# Designing a nanobody against translation elongation factor IF5A

The target is the translation elongation factor IF5A C-terminal domain-containing protein from *Hortaea werneckii*.

Target sequence: MLGPVFKQYRVLDLRDDGRVVAMTETGDVKQGLPVLDQSNLLNRLADSFADGRGSVRVLVINDEGRELAVDYKVVHGSRL

Starting nanobody, numbered sequentially along the chain: EVQLVESGGGLVQAGGSLRLSCVASGITISNLVLAWYRQPPGNERDWVATIFGERTYYADSVKGRFTVSRDNAKNTLYLQMNSLEPEDTATYYCWDFRNDIWGQGTLVTVSS

Backbone model:
Amino acid sequence: MLGPVFKQYRVLDLRDDGRVVAMTETGDVKQGLPVLDQSNLLNRLADSFADGRGSVRVLVINDEGRELAVDYKVVHGSRL
Amino acid sequence: EVQLVESGGGLVQAGGSLRLSCVASGITISNLVLAWYRQPPGNERDWVATIFGERTYYADSVKGRFTVSRDNAKNTLYLQMNSLEPEDTATYYCWDFRNDIWGQGTLVTVSS
Repeated sequence: MLGPVFKQYRVLDLRDDGRVVAMTETGDVKQGLPVLDQSNLLNRLADSFADGRGSVRVLVINDEGRELAVDYKVVHGSRL
Repeated sequence: EVQLVESGGGLVQAGGSLRLSCVASGITISNLVLAWYRQPPGNERDWVATIFGERTYYADSVKGRFTVSRDNAKNTLYLQMNSLEPEDTATYYCWDFRNDIWGQGTLVTVSS
């Protein structure tokens, strides 16, 4: 793991306002995670999600109660 | 195409210091979440430290002795290890969350 303040959530959907709907490891759903406005991250995430070739997971930092997606990766071979 | 290469390991006496380097190629590290891990001989790979932006995080066993940093101009991640102990003996790896890529590792041996 990357330390206690980082979590990985599975992306379920991207909203029209640029926020992410994602599922935690415990099955809870985050309805509107903001995405760090850096390095064209939102557009790259959206392209990877639309491509559909794997499960998209966002790396989320929780800093003083505010959650923010700061990166993502695509996990290939996901069953569900 | 994306590669991480660790260096700087070696044999050091207990109480000594080493600085490890992890040079990245094929990707720019300035906005990545990067980490150091270590694998003691015959054991599992353990988390050591993480850096993201100006934020750093450490495992309890190394807190106060190790410092993770990076030099964006050199595209290089560092681990400064001070007050080394024999239990710090391990192969040290850098890891990149985005690409899920490990380096080849660099061996640190701390003799008593």

All structures and binding outcomes described here come from computation, not from measurement.

## The CDR1 and CDR2 loops

Trial 1 makes the substitution Arg55Ile in the binder's CDR2, and the variant is predicted to bind worse than the starting design. Arg55 packs against target Ile61, so another isoleucine might seem a natural partner. The variant yields no reliable model of the complex, however, which leaves the cause unclear. The starting design remains the incumbent, the best design so far.

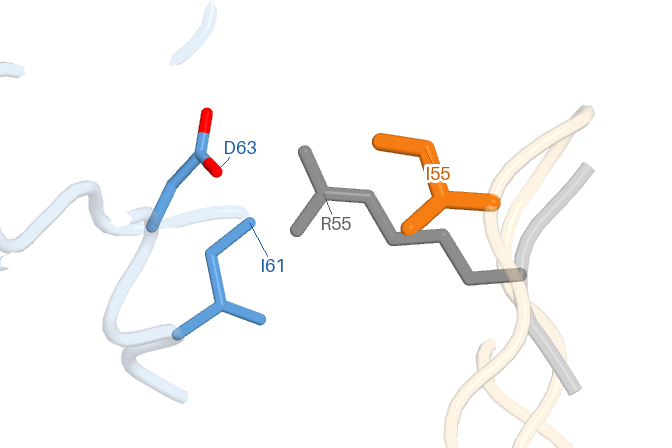
Arg55Ile near target Ile61 and Asp63, with the old side chain in gray, the new one in orange and target residues in blue. These views use one predicted model apiece and draw its polar contacts as dashes; the text goes by what most predictions agree on, which may be fewer bonds.

Trial 2, Leu32Phe in CDR1, gives a predicted loss. Leu32 only grazes target Asp71, and with phenylalanine the binder cannot be placed with confidence. The larger ring may disturb the loop, but the contacts do not settle the matter. Leu32 stays.

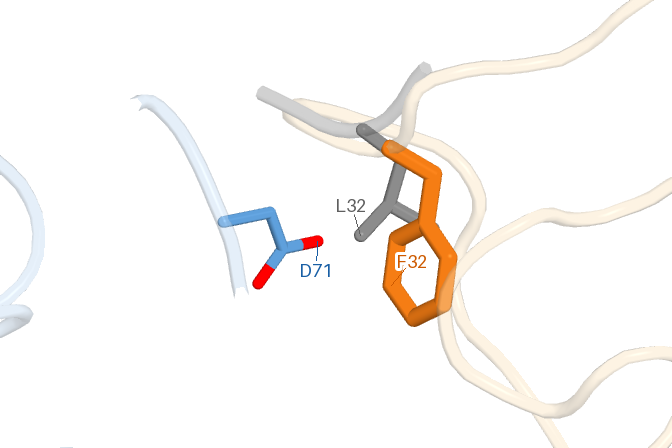
Leu32Phe near target Asp71.

In trial 3, Tyr57Ile in CDR2 is predicted to bind worse. The tyrosine lies against target Val5 and Phe6, whereas the isoleucine variant has no dependable bound arrangement. A short, branched side chain is plausibly a poor replacement for a broad ring on this nonpolar patch. Tyr57 is kept.

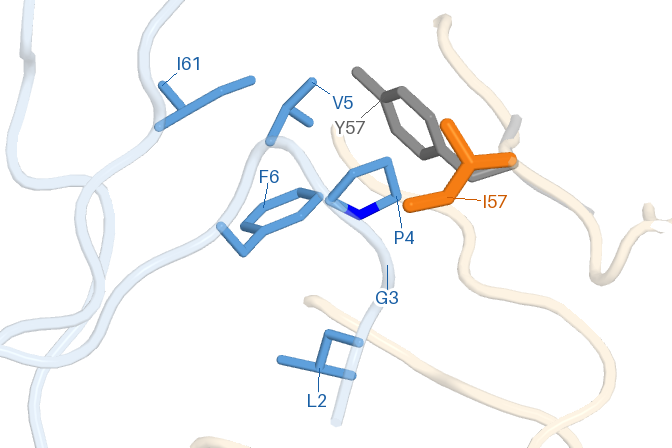
Tyr57Ile, with the variant laid onto the earlier design's pose, beside target Leu2 through Phe6 and Ile61.

Trial 4 introduces Val33Tyr in CDR1, for a predicted gain. Valine packs against target Leu2, Phe6 and Leu59. Tyrosine keeps that packing and adds a hydrogen bond to the backbone of target Leu2. Meanwhile, binder Thr50 gives up its own bond to that backbone, and binder Phe97 loses contact with Leu2. The likely advantage is that a single side chain now covers the hydrophobic cluster and also reaches a polar main-chain group. This variant becomes the incumbent.

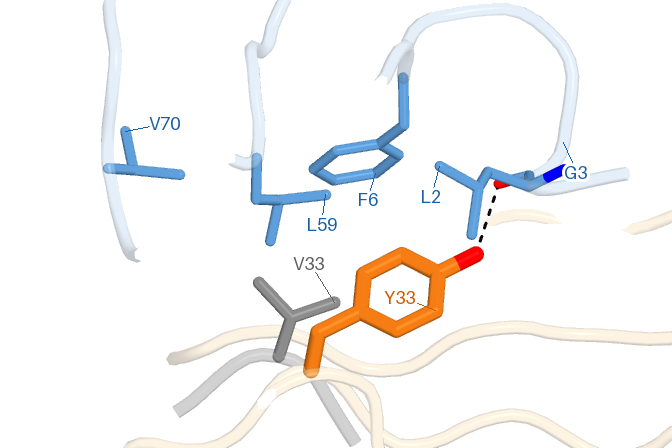
Val33Tyr among target Leu2, Gly3, Phe6, Leu59 and Val70.

## CDR3 and the target's strands

Trial 5 adds Phe97Trp in CDR3, and the result is predicted to bind better. Phe97 packs against target Gln8, Leu59, Tyr72 and Lys73. Tryptophan retains these partners and extends to target Leu2, Arg57, Val58 and Asp71. It also hydrogen-bonds to Gln8 and, through its backbone, to Lys73. The indole offers a wider face than a phenyl ring and carries a hydrogen-bond donor, which probably suits this partly polar surface.

Elsewhere in this model, binder Phe52 gains contact with target Leu59, binder Arg98 is no longer close to the like charge of target Arg44, and binder Asp100 loses its salt bridge to target Lys73. The new incumbent carries Val33Tyr + Phe97Trp.

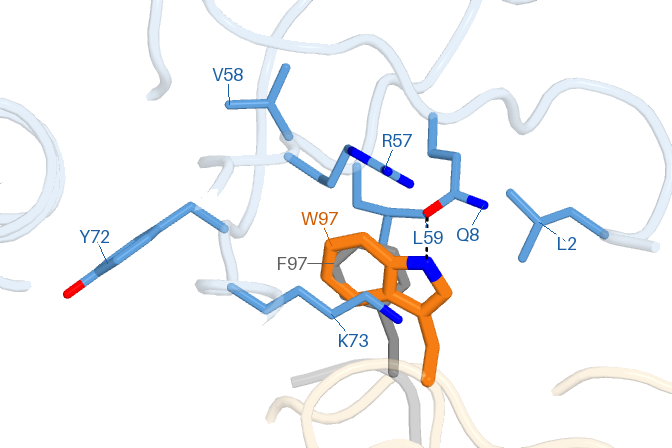
Phe97Trp among target Leu2, Gln8, Arg57, Val58, Leu59, Tyr72 and Lys73.

Trial 6, Trp95Tyr in CDR3, brings a predicted gain. Trp95 packs against target Leu2, while the smaller tyrosine only brushes Leu2 and Lys73, so direct contact does not explain the result. Its neighbors may benefit instead. Binder Thr50 gains packing against target Phe6, and the hydrogen bond from binder Tyr33, which in the preceding model goes to the backbone of target Gly3, returns to that of Leu2. The incumbent is now Val33Tyr + Trp95Tyr + Phe97Trp.

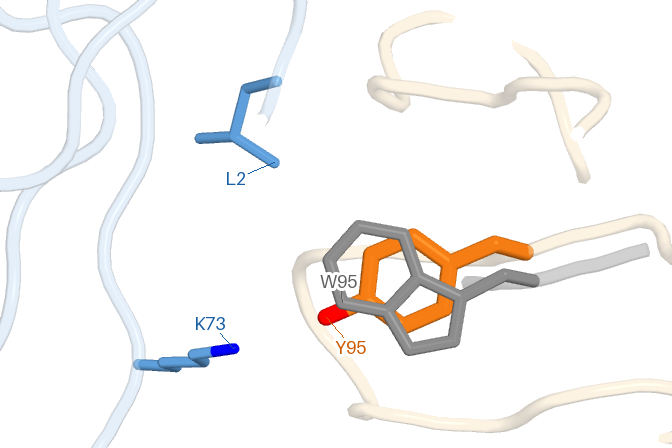
Trp95Tyr near target Leu2 and Lys73.

## The binder's arginines and Thr50

Trial 7 applies Arg55Ile to this incumbent and produces a predicted loss. This time the complex can be examined: arginine packs against target Ile61, but isoleucine makes only glancing contact with it. Pairing hydrophobic residues evidently does not guarantee close packing, although the weakened contact need not be the cause of the loss. Arg55 is retained.

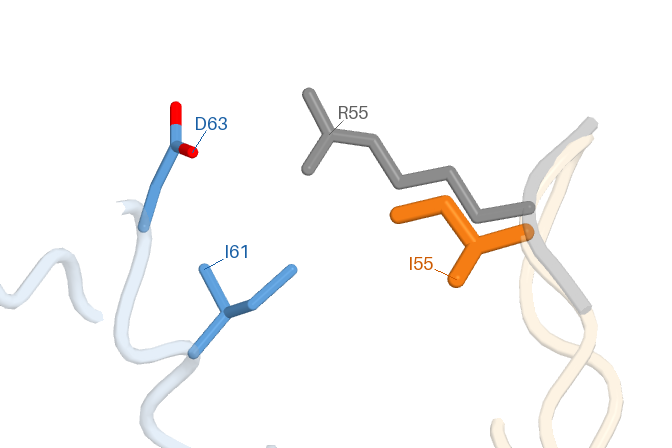
Arg55Ile beside target Ile61 and Asp63.

With Arg98Ile in CDR3, trial 8 is predicted to bind far worse. Arg98 packs against target Asp71 and forms a salt bridge with it. Isoleucine merely skims target Asp71, Tyr72 and Lys73. It has neither the charge nor the reach of arginine, and leaving the carboxylate without this partner is the probable cost. The substitution is dropped.

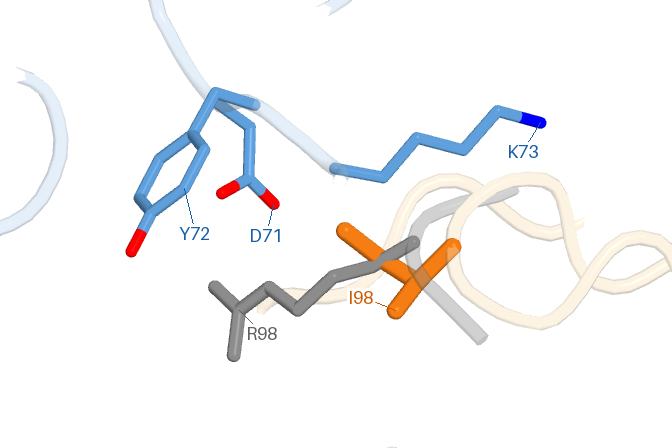
Arg98Ile beside target Asp71, Tyr72 and Lys73.

Trial 9 tests Thr50Phe in CDR2, with a large predicted loss. Threonine packs against target Phe6, and phenylalanine against both Val5 and Phe6. The added contact does not account for the outcome. One possibility is that a ring crowds a space suited to a small side chain. Thr50 stays.

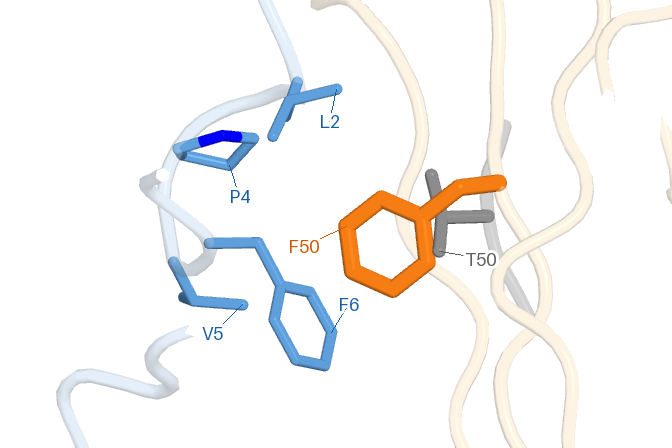
Thr50Phe near target Leu2, Pro4, Val5 and Phe6.

In trial 10, Arg98Leu is predicted to bind worse. Leucine packs against target Lys73, but arginine's packing and salt bridge with target Asp71 are gone. The new contact may explain why the predicted loss is smaller than with isoleucine. Both results suggest that nonpolar packing cannot replace the charge pair, and the incumbent keeps Arg98.

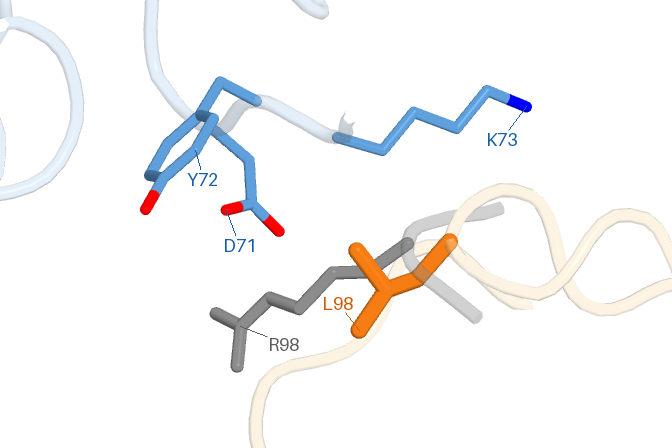
Arg98Leu beside target Asp71, Tyr72 and Lys73.

## Around target Leu2, Phe6 and Ile61

Trial 11, Tyr33Ile, is predicted to bind far worse. Isoleucine still packs against target Phe6 and Leu59, but loses both the packing and the backbone hydrogen bond at target Leu2. Binder Trp47 and Thr50 form bonds to that backbone instead, and Thr50 also packs against Leu2. Binder Trp97, however, loses its hydrogen bond to target Gln8 and its packing against Arg57 and Val58. Tyr33 thus appears to help position the target for CDR3 as well, and it is kept.

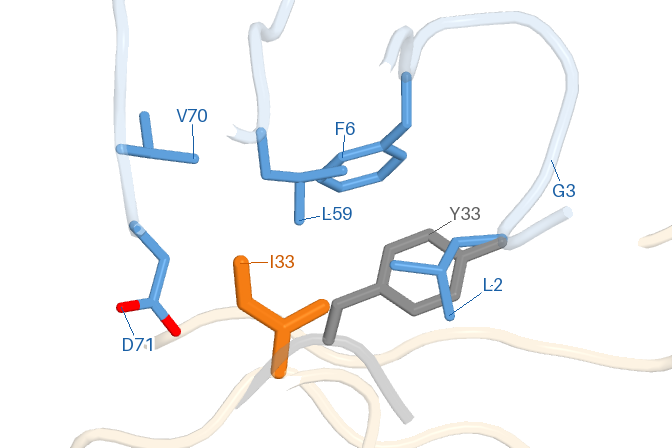
Tyr33Ile among target Leu2, Gly3, Phe6, Leu59, Val70 and Asp71.

A large predicted loss follows Phe52Ala in CDR2 in trial 12. The phenyl ring packs against target Phe6 and Val70, whereas alanine's methyl group reaches only Phe6. The hydrogen bond from binder Tyr33 shifts from the backbone of target Leu2 to that of Gly3, and binder Tyr37 gains packing against target Met1. Removing the ring probably leaves a hydrophobic patch poorly covered. The incumbent is unchanged.

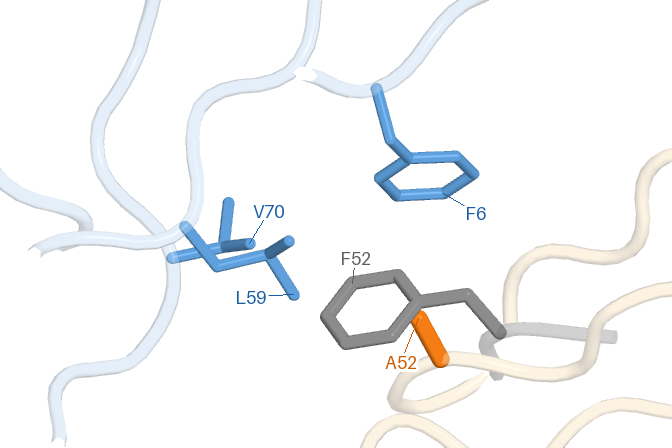
Phe52Ala near target Phe6, Leu59 and Val70.

Trial 13 makes Thr50Arg, which is predicted to bind far worse. Threonine sits against target Phe6, and the arginine variant gives no trustworthy complex to compare. A long, charged side chain would plausibly be hard to fit beside this nonpolar stretch of the target. The substitution is not carried forward.

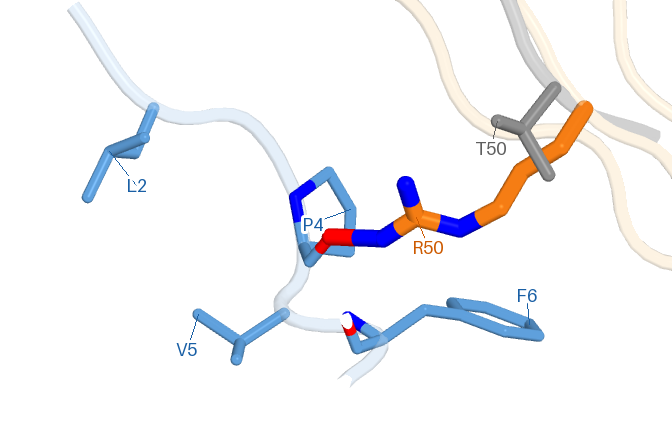
Thr50Arg near target Leu2, Pro4, Val5 and Phe6.

For Tyr57Leu, trial 14 returns a predicted loss. Leucine packs against target Val5 and Phe6, just as tyrosine does. Nearby, though, binder Thr50 loses contact with Phe6, and binder Tyr33 moves its hydrogen bond from the backbone of target Leu2 to that of Gly3. Together with the isoleucine result, this suggests that the flat ring seats the target's N-terminal segment better than an aliphatic side chain does. Tyr57 remains.

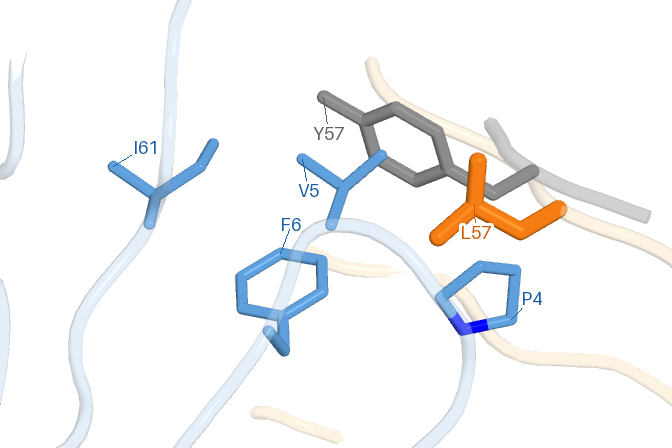
Tyr57Leu beside target Pro4, Val5, Phe6 and Ile61.

Trial 15, Phe52Ile, is predicted to bind far worse. Isoleucine preserves the packing against target Phe6 and Val70, and binder Tyr37 gains contact with target Met1. But binder Tyr33 loses its bond to the backbone of target Leu2, as it does with Phe52Ala, and binder Arg98 comes near the positive charge of target Arg44. Touching the same residues is apparently not enough: the ring's size and shape may keep the surrounding contacts aligned. Phe52 is retained.

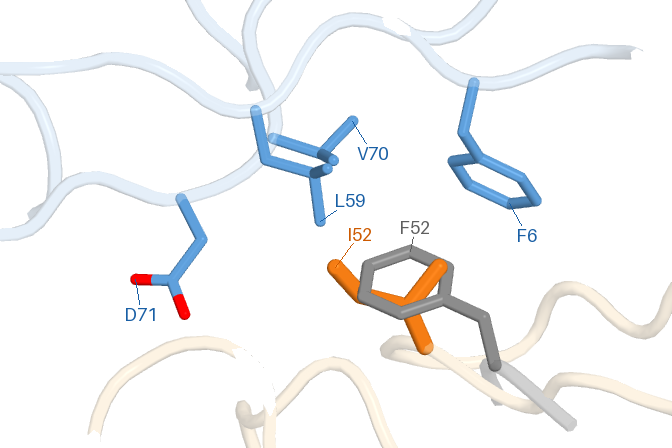
Phe52Ile near target Phe6, Leu59, Val70 and Asp71.

In trial 16, Arg55Phe is predicted to bind about as well as the incumbent. Arginine's packing against target Ile61 disappears, and phenylalanine finds no consistent partner on the target. Neither that contact nor the positive charge therefore seems essential. The predicted losses with isoleucine may instead reflect how its branching next to the backbone affects the loop, though the contacts cannot show this. With no predicted gain, Arg55 stays.

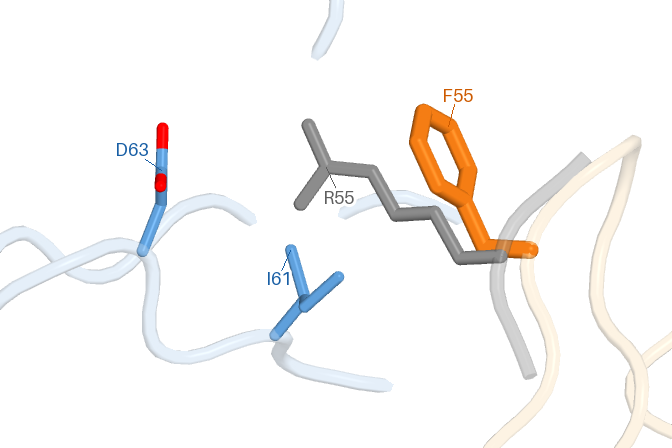
Arg55Phe near target Ile61 and Asp63.

Trial 17 removes a side chain altogether with Tyr33Gly, and the predicted loss is large. Tyrosine's hydrogen bond and its packing against target Leu2, Phe6 and Leu59 give way to a faint touch on Leu2. As with Tyr33Ile, binder Trp47 and Thr50 bond to the Leu2 backbone, Thr50 packs against Leu2, and binder Trp97 loses contact with target Arg57. The replacement bonds apparently cannot make up for the missing ring. The incumbent stands.

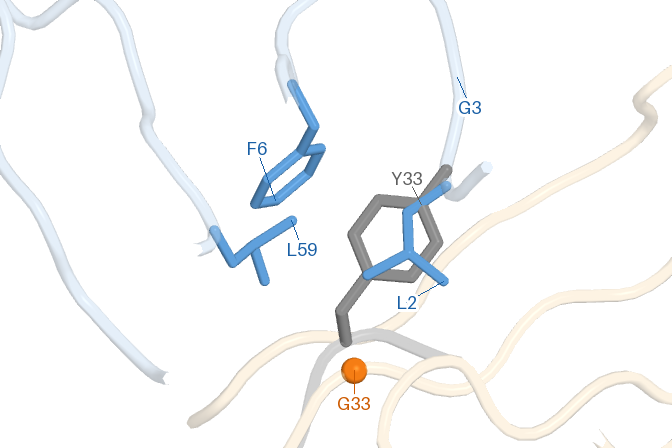
Tyr33Gly among target Leu2, Gly3, Phe6 and Leu59.

Thr50Tyr, in trial 18, is predicted to bind far worse. Tyrosine keeps threonine's contact with target Phe6 and adds Gly3, but binder Tyr57 loses its packing against Phe6. Phenylalanine, arginine and tyrosine differ in chemistry yet are all much larger than threonine, so lack of room is the simplest inference. Thr50 is kept.

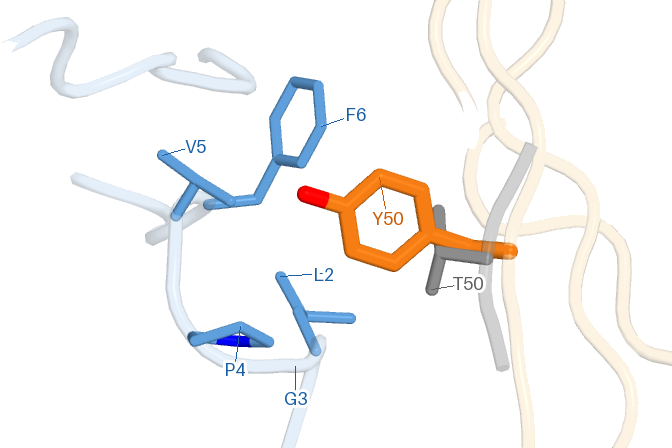
Thr50Tyr beside target Leu2 through Phe6.

## The interface as a whole

The best design is the incumbent from trial 6, Val33Tyr + Trp95Tyr + Phe97Trp. It is predicted to bind far better than the starting nanobody, and its interface is modelled with confidence.

Final sequence: EVQLVESGGGLVQAGGSLRLSCVASGITISNLYLAWYRQPPGNERDWVATIFGERTYYADSVKGRFTVSRDNAKNTLYLQMNSLEPEDTATYYCYDWRNDIWGQGTLVTVSS

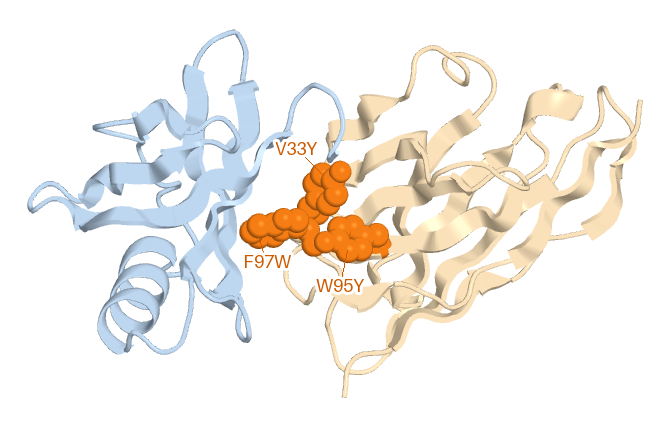
The whole final complex, with the target in pale blue, the binder in pale orange and the side chains that differ from the start as orange spheres.

The predictions favor aromatic side chains around the target's N-terminal segment and the adjoining strands. Binder position 33 is best served by tyrosine, which packs against target Leu2, Phe6 and Leu59 while bonding to the Leu2 backbone. Position 97 favors tryptophan, which spreads across the strands and hydrogen-bonds to target Gln8 and Lys73. Binder Phe52 covers target Phe6 and Val70, and binder Tyr57 covers Val5 and Phe6. In the binder's framework, Trp47 lies along target Met1 through Pro4 and Tyr37 bonds to the Met1 backbone, although neither position was varied.

Beside these rings, the predictions favor a positive charge at binder position 98, facing target Asp71. Binder Asp100, also untested, pairs with target Lys73 in the final model. Larger is not always preferred: position 50 favors the small threonine over the bulkier residues tried, and position 95 favors tyrosine over tryptophan. Position 55 accepts arginine or phenylalanine.

The changes to avoid, according to the predictions, are replacing the rings at binder positions 33, 52 and 57 with aliphatic or very small residues, adding bulk at 50, exchanging Arg98 for a hydrophobic residue, and placing phenylalanine at 32 or isoleucine at 55.